Antibody Fv variants against a Vibrio DUF4160 domain-containing protein

The target was a DUF4160 domain-containing protein from Vibrio: MITVHREYLLVHRGNRDHAHVKVNPVGHIDIELNSCEACYHSAFEDVHFEKTGQKTKLTGNHHSSSPWQVMLSDNDAKELNHLIKEANEEYEALMRDL

The starting antibody Fv was: VH: EVQLVQSGAEVKKPGESLKISCKGSGYDFTIFYVGWVRQMPGKGLEWMGMIFPGDSDTRYSPSFQGQVTISADKSITTAYLQWSSLKASDTAMYYCARVDFRIFRYAMDPWGQGTLVTVSS VL: DIVMTQTPLSSPVTLGQPASISCRSSQSLLFLLALELLSWLQQRPGQPPRLLIYKASNRASGVPDRFSGSGAGTDFTLKISRVEAEDVGVYYCMQILDAPYTFGGGTKVEIK

Computed backbone of the complex, before any changes:
């Protein structure tokens, strides 16, 4: 099982910020902004994908902190959704064999 | 247990103001929308709008834009629906519900028990 | 706005017999990859709505397995394999793809 890494362009007007997203096969994602100045963590089941016009808002929480959110293009959100679903299916299959 | 508990029934006259409440418990109130739904007597369900308590992002159905105000106080895990001037046509049952956009869910669940608002002379 | 059309408006059913309710949306309810953002709600007389089915085919916790949902895109179906007395009420389909979120007109299930 391999952690998948992706770089996504954050969807902001006139902004060129990137997020480094890690999809961990043991059931969580990590999001690193600005070289880890803002690092977010959520279990797969705690990640929210909301259609917002032609973009997708991702939200979640980190224990004892305010909720986090990032805005992705629909294409990037579609890829990330797929990666999370695949990782979650592999994780659930592993847990059934234990 | 995830619960939404609404304020009690209201009997009002036209022109009066009203604010009804929906208190959430058993979950992180700041990361789920709270939606409001109207059901007029003998009629179906109508989505009025919703709020994200974490940042107060508020969305209204065009049919209710400017007719009501949706707000939240995250420190007491409570969402509100309010009218500045009630009309007889506001007589209805009002429900709150948690709007869940989690990747493995996508539902309005749970629902509050409802608040009956009666507006008459 | 996404229009949700339910049929039938009323479904009188003999106890123990199946019931089937159709919901059609004016546009596809597919979001991202394979997410059909269609729910089924039950409203028993005098009670708030209750989630039965989410994402077209997933039963909510505590919902009996006699309830099943199916469909994709614009055409969705709720089936009750054997109607029981407690199933009397109004059933709504609902979409949460695009605001304003919208409901079907409802289907009244009653025992004949």
């Amino acid at each position: 099982m391999i952690t998948v890494h992706r770089e996504y362009l954050l969807v902001h007007r006139g902004n060129r910020d990137h997020a480094h997203v890690k999809v961990n096969p043991v059931g969580h994602i990590d999001i690193e902004l600005n070289s880890c100045e803002a690092c977010y963590h959520s279990a797969f089941e705690d990640v929210h994908f909301e259609k917002t016009g032609q973009k997708t808002k991702l939200t979640g929480n980190h224990h004892s902190s305010s909720p986090w959110q990032v805005m992705l293009s629909d294409n990037d959100a579609k890829e990330l959704n797929h990666l999370i679903k695949e990782a979650n299916e592999e994780y659930e299959a592993l847990m059934r064999d234990l | 247990e995830v619960q939404l508990v609404q304020s009690g029934a209201e009997v009002k006259k036209p022109g009066e103001s009203l604010k009804i409440s929906c208190k959430g418990s058993g979950y992180d109130f700041t990361i789920f929308y709270v939606g409001w739904v109207r059901q007029m007597p003998g009629k179906g369900l109508e989505w009025m709008g919703m709020i994200f308590p974490g940042d107060s992002d508020t969305r209204y159905s065009p049919s209710f834009q400017g007719q009501v105000t949706i707000s939240a106080d995250k420190s007491i895990t409570t969402a509100y629906l309010q009218w500045s001037s009630l009309k007889a046509s506001d007589t209805a049952m009002y429900y709150c519900a948690r709007v869940d956009f989690r990747i493995f869910r996508y539902a309005m669940d749970p629902w509050g028990q409802g608040t009956l608002v009666t507006v008459s002379s | 706005d996404i229009v949700m059309t339910q049929t039938p408006l009323s479904s009188p059913v003999t106890l123990g017999q199946p019931a089937s309710i159709s919901c059609r949306s004016s546009q596809s309810l597919l979001f991202l990859l394979a997410l059909e953002l269609l729910s089924w709600l039950q409203q028993r007389p005098g009670q708030p709505p209750r989630l039965l089915i989410y994402k077209a085919s997933n039963r909510a916790s505590g919902v009996p397995d006699r309830f099943s949902g199916s469909g994709a895109g614009t055409d969705f179906t709720l089936k009750i394999s054997r109607v029981e007395a407690e199933d009397v009420g109004v059933y709504y389909c609902m979409q949460i793809l695009d605001a304003p979120y919208t409901f079907g007109g409802g289907t009244k299930v009653e025992i004949k």

All structures and outcomes here were predicted by computer, and none was checked by experiment.

The first step mutated heavy phenylalanine 104 to glycine (numbering runs sequentially along each chain). This CDR-H3 ring had rested against target Phe44, Glu45 and Asn88, all in helices. In the glycine variant, predicted recognition of the target was far poorer than in the starting design, which remained the incumbent. No reliable bound arrangement emerged, suggesting that the ring had been an important anchor.

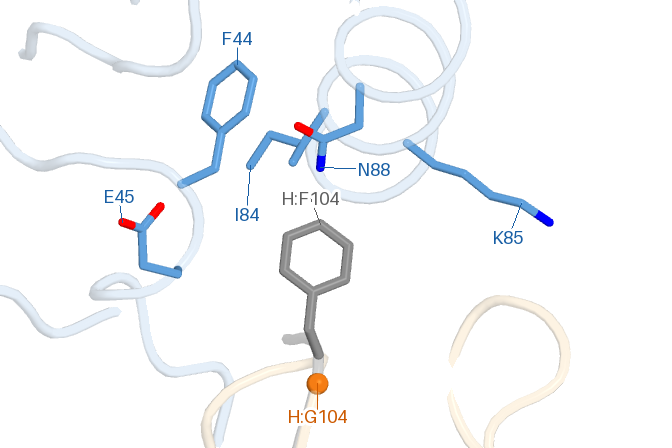
Heavy phenylalanine 104 (gray) to glycine (orange), with target Phe44, Glu45 and Asn88 among the residues in blue. Throughout, dashed lines are the polar contacts of just the one model drawn; a bond that most other predictions lack is treated as absent in the text.

The second step changed heavy threonine 30 to isoleucine in CDR-H1, where the threonine had only grazed target Pro67. The effect on predicted binding was positive, and the variant became the incumbent. Ile30 lay against target Ser65, Ser66 and Pro67. A larger, nonpolar side chain probably covered the proline ring and its neighbours better than a short one bearing a hydroxyl.

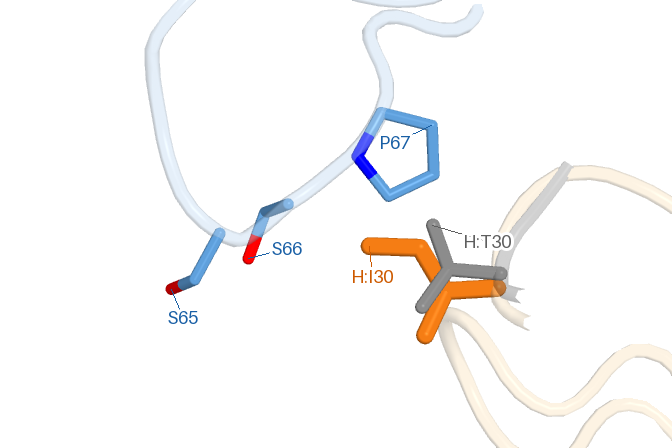
Heavy threonine 30 to isoleucine, with target Ser65, Ser66 and Pro67.

Next came heavy phenylalanine 104 to arginine, replacing the ring that met target Phe44, Glu45 and Asn88. Computed binding deteriorated sharply versus the incumbent, and phenylalanine stayed. Arg104 merely brushed target Asn88 and Glu92, while heavy Ile103 lost its backbone hydrogen bond to target Val47. A flexible, charged chain apparently could not fill the ring's place, and may have unsettled the adjoining backbone.

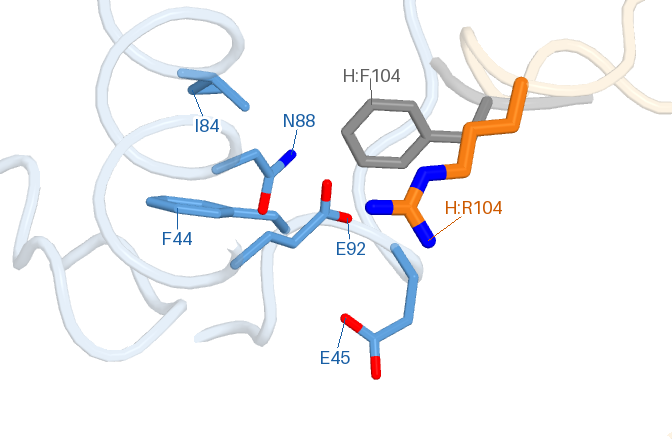
Heavy phenylalanine 104 to arginine, with target Phe44, Glu45, Asn88 and Glu92.

The fourth step took heavy isoleucine 103 to valine. This CDR-H3 residue had paired its backbone with target Val47 and laid its side chain on target Phe49 and Ile84. In the prediction, the variant seemed to bind about as strongly as the incumbent, which was kept. Val103 preserved the backbone bond and the Phe49 contact but no longer reached Ile84, so that extra reach probably contributed little.

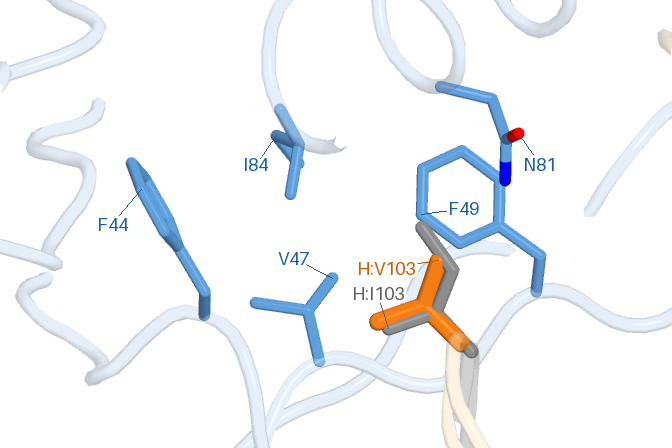
Heavy isoleucine 103 to valine, with target Val47, Phe49 and Ile84.

In the same loop, the fifth step mutated heavy phenylalanine 101 to glycine. Its backbone had hydrogen-bonded to that of target Phe49, and its ring had covered target Glu50. After the mutation, the antibody was predicted to hold on more loosely than the incumbent, so Phe101 remained. The backbone bond survived, and new contacts linked heavy Arg102 to target Glu45 and Asp46, and heavy Ile103 to target Lys85. These apparently did not make up for the missing ring.

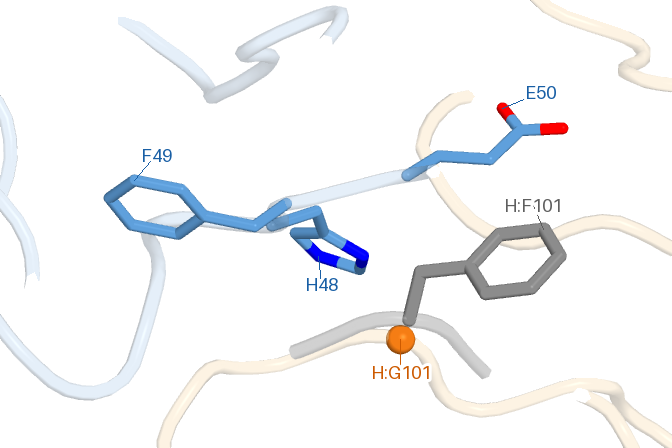
Heavy phenylalanine 101 to glycine, with target His48, Phe49 and Glu50.

The sixth step changed heavy phenylalanine 104 to leucine, at the contact with target Phe44, Glu45 and Asn88. Modelled recognition in this variant was far poorer than in the incumbent, and it was dropped. The antibody could not be placed on the target with any certainty. Leucine is hydrophobic too, so the site seemed to need something more specific, perhaps the flat shape and reach of a phenyl ring.

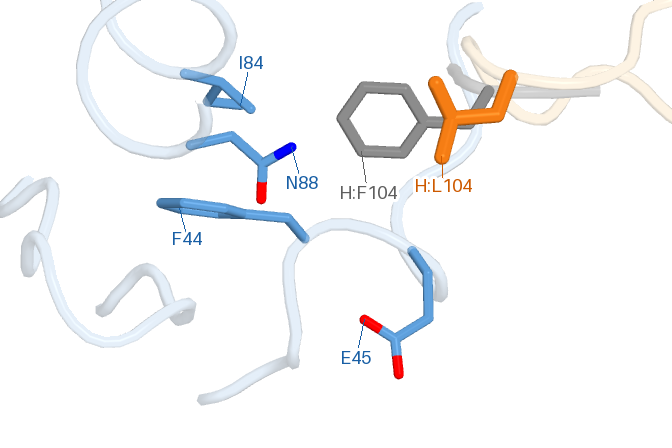
Heavy phenylalanine 104 to leucine, with target Phe44, Glu45, Ile84 and Asn88.

The seventh step mutated light leucine 32 to tyrosine in CDR-L1. The leucine had touched target Phe49 and the helical residues Ala77, Lys78 and Asn81. The computed effect on binding was favourable, and Tyr32 was carried forward. It kept the helix contacts, gave up Phe49 and hydrogen-bonded to target Thr56 on a strand. Elsewhere, heavy Asp55 gained a salt bridge to target Lys57, while light Phe31 came off target Phe49 and light Leu97 off target Lys51. Tyrosine plausibly suited the spot because it could lie on the helix while offering its hydroxyl to the strand.

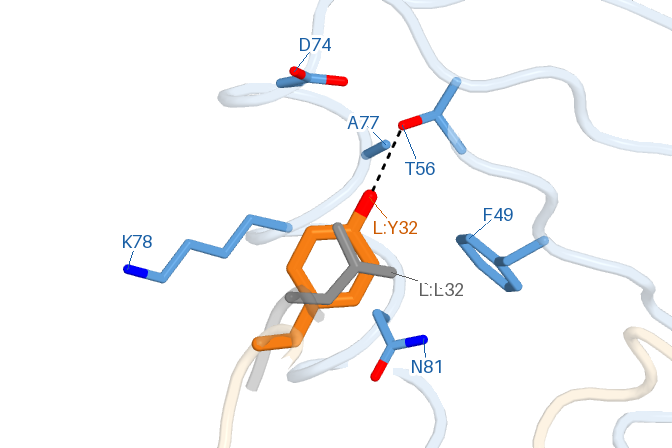
Light leucine 32 to tyrosine, with target Thr56, Ala77, Lys78 and Asn81.

The eighth step took heavy phenylalanine 104 to tyrosine, adding a hydroxyl to the ring beside target Phe44, Glu45 and Asn88. Predicted binding deteriorated greatly versus the incumbent, and the mutation was discarded. The complex had no dependable geometry. Being aromatic was apparently not enough, perhaps because the site had neither room nor a hydrogen-bonding partner for an oxygen at the ring's tip.

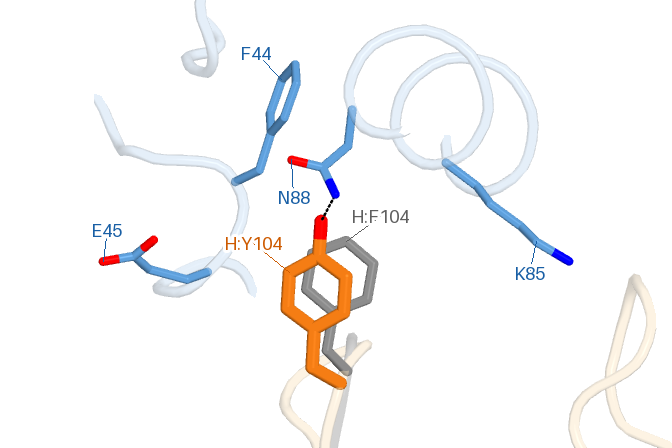
Heavy phenylalanine 104 to tyrosine, with target Phe44, Glu45, Lys85 and Asn88.

The ninth step changed light phenylalanine 31 to tyrosine in CDR-L1, where the ring had leaned on target Lys51. As modelled, the variant seemed to bind less strongly than the incumbent, so phenylalanine was retained. Tyr31 still touched Lys51, and light Asp98 gained a salt bridge to that lysine. These contacts did not explain the decline.

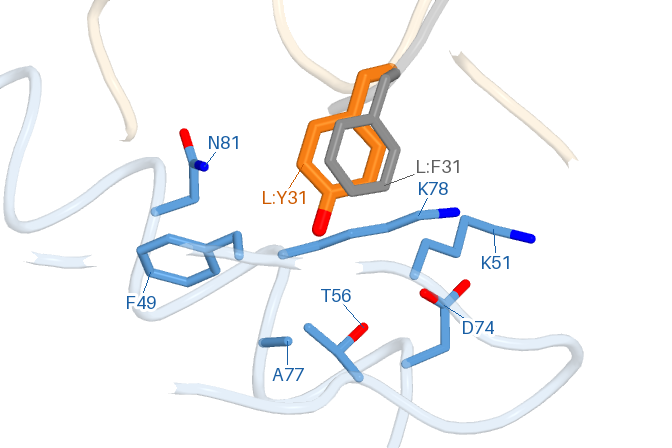
Light phenylalanine 31 to tyrosine, with target Phe49, Lys51 and Thr56.

The tenth step mutated heavy glycine 54 to alanine, at a CDR-H2 position that had made no consistent contact with the target. After this mutation, the antibody was expected to hold on more tightly than the incumbent, which it replaced. The new methyl group sat against target Pro67, although heavy Asp55 lost its salt bridge to target Lys57. As at heavy position 30, added nonpolar surface beside the proline was the likely benefit.

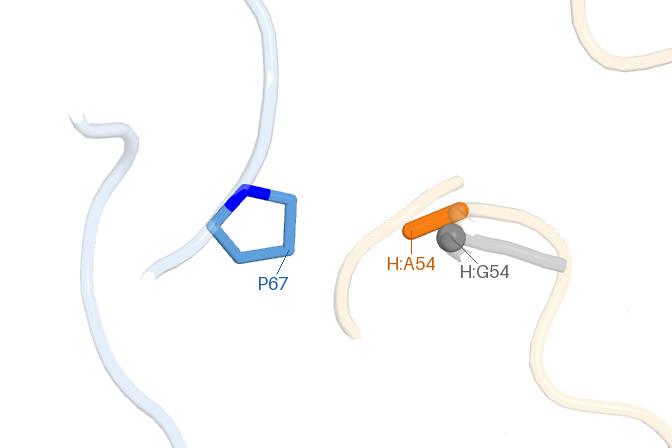
Heavy glycine 54 to alanine, with target Pro67.

The eleventh step returned light tyrosine 32 to leucine. The tyrosine had hydrogen-bonded to target Thr56 and rested on target Ala77, Lys78 and Asn81. In the leucine variant, computed recognition was poorer than in the incumbent, and Tyr32 stayed. Leucine kept the helix contacts and regained target Phe49, and light Leu97 again met target Lys51, but the Thr56 bond was gone. The preference for tyrosine thus held in two backgrounds, plausibly because of that bond.

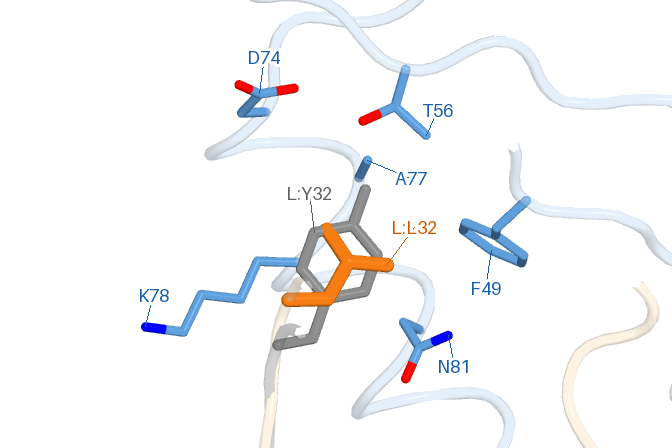
Light tyrosine 32 to leucine, with target Phe49, Thr56, Ala77, Lys78 and Asn81.

The twelfth step changed heavy phenylalanine 32 to proline in CDR-H1, where the ring had lain against target His48 on a strand. The predicted effect on binding was negative, and the incumbent stood. Pro32 made no lasting contact with the target, though heavy Ile31 now touched His48. That neighbour was probably a poor substitute for an aromatic ring, and proline may also have constrained the loop.

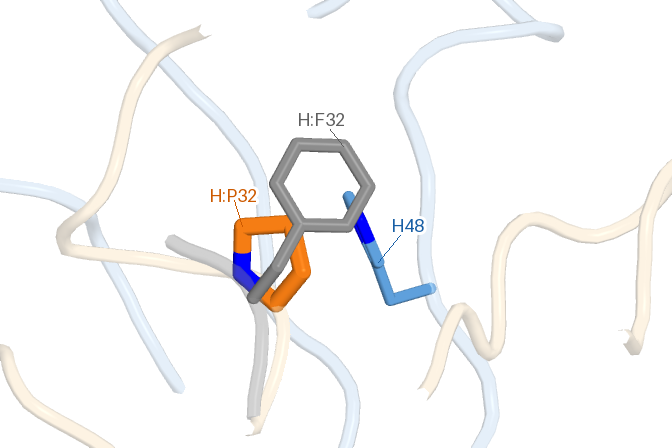
Heavy phenylalanine 32 to proline, with target His48.

The thirteenth step tried heavy phenylalanine 104 to glycine in the current incumbent, where the ring still met target Phe44, Glu45 and Asn88. Modelled binding deteriorated steeply, and Phe104 was kept. Once more, no trustworthy placement on the target was found. The mutations accepted elsewhere had apparently not relieved the dependence on this anchor.

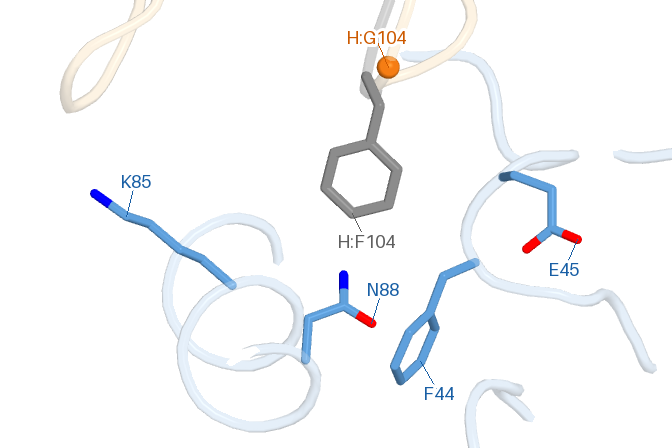
Heavy phenylalanine 104 to glycine, with target Phe44, Glu45, Lys85 and Asn88.

The fourteenth step mutated heavy aspartate 55 to tyrosine in CDR-H2. The aspartate had hydrogen-bonded to target Gln69. By prediction, the variant seemed to bind about as strongly as the incumbent, so Asp55 remained. Tyr55 lay across target Pro67 and Gln69 and hydrogen-bonded to the Pro67 backbone, and heavy Arg59 was no longer close to the similarly charged target Lys57. These changes may simply have balanced the loss of the original bond.

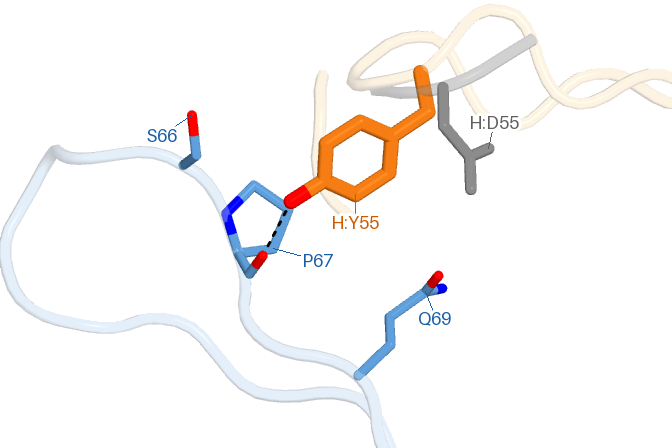
Heavy aspartate 55 to tyrosine, with target Ser66, Pro67 and Gln69.

The fifteenth step took heavy phenylalanine 101 to arginine, where the old residue had covered target Glu50 and paired its backbone with target Phe49. Afterwards, the antibody's computed hold was looser than the incumbent's, and the variant was set aside. Arg101 kept the backbone pairing, touched both residues, formed a salt bridge with Glu50 and added a hydrogen bond to the Phe49 backbone, while heavy Tyr106 lost its own bond to that backbone. Heavy Phe52 also left target Pro67, whereas heavy Ile31 reached target His48 and light Tyr32 reached target Phe49. With glycine also falling short, the position seemed to prefer a ring, even over a complementary charge.

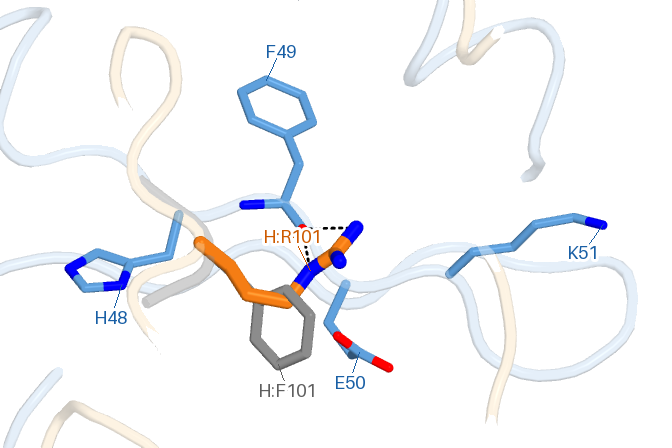
Heavy phenylalanine 101 to arginine, with target His48, Phe49, Glu50 and Lys51.

The sixteenth step combined heavy isoleucine 31 to valine in CDR-H1 with light leucine 33 to threonine in CDR-L1. The isoleucine had touched target Pro67, and the leucine target His82. In the double variant, predicted recognition was improved over the incumbent, and both mutations were carried forward. Heavy Val31 stayed on Pro67, while light Thr33 only skimmed target Lys78. The contacts offered no clear explanation, and neither mutation could be credited alone.

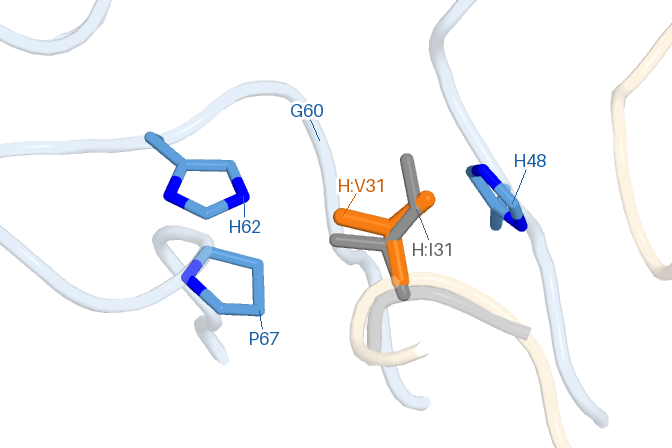
Heavy isoleucine 31 to valine, with target His48, Gly60, His62 and Pro67.

The seventeenth step changed heavy methionine 50 to lysine in CDR-H2, where the methionine had made only glancing contact with target Glu50. The modelled effect on binding was neutral, and Met50 stayed. Heavy Lys50 formed a salt bridge with the glutamate, but heavy Arg59 lost its own bridge to it, along with its proximity to target Lys57. One positive partner had apparently just replaced another.

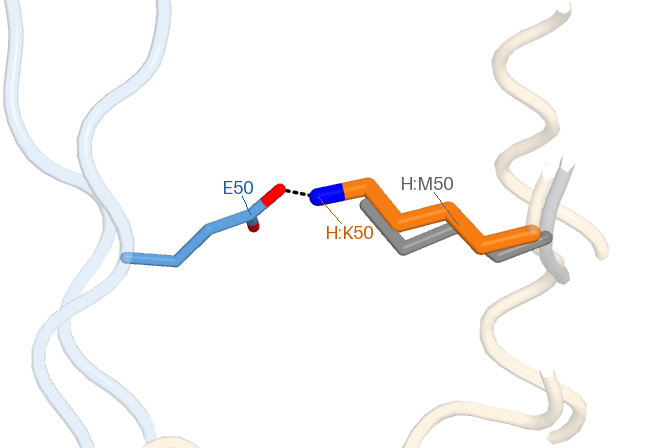
Heavy methionine 50 to lysine, with target Glu50.

The best design overall came from the sixteenth step and ranked far above the start in predicted binding. It carried heavy Ile30, Val31 and Ala54 with light Tyr32 and Thr33, and its sequence was: VH: EVQLVQSGAEVKKPGESLKISCKGSGYDFIVFYVGWVRQMPGKGLEWMGMIFPADSDTRYSPSFQGQVTISADKSITTAYLQWSSLKASDTAMYYCARVDFRIFRYAMDPWGQGTLVTVSS VL: DIVMTQTPLSSPVTLGQPASISCRSSQSLLFYTALELLSWLQQRPGQPPRLLIYKASNRASGVPDRFSGSGAGTDFTLKISRVEAEDVGVYYCMQILDAPYTFGGGTKVEIK

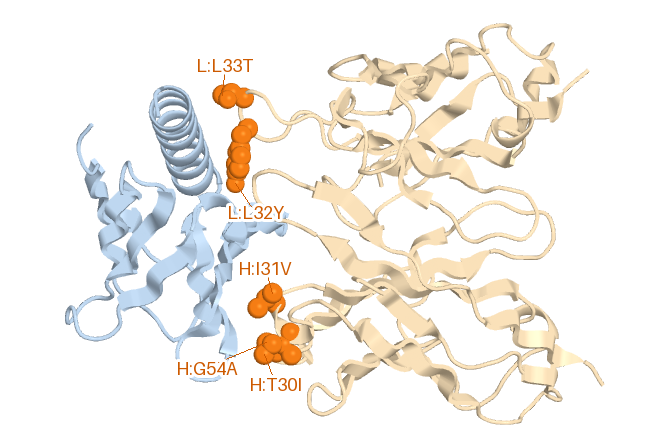
The final complex, with the target in pale blue, the antibody in pale orange and the side chains that differ from the start as orange spheres.

Taken together, the predictions favoured a binder anchored by CDR-H3. Above all, they called for phenylalanine at heavy 104 against target Phe44, Glu45 and Asn88, where glycine, arginine, leucine and tyrosine all fared far worse. The backbones of heavy 101 and 103 paired with the target strand at Phe49 and Val47, with phenylalanine preferred at 101 and either isoleucine or valine accepted at 103.

Around that core, they favoured nonpolar side chains at heavy 30 and 54 beside target Pro67, phenylalanine at heavy 32 on target His48, and tyrosine at light 32 spanning the target's helix and Thr56. Heavy Tyr33, Asp57 and Arg59 supplied polar partners for target Glu50 and Lys57, though they were never varied. The predictions argued against glycine or arginine at heavy 101, proline at heavy 32 and tyrosine at light 31, and they gave no reward for a new salt bridge that came at the cost of an existing polar contact.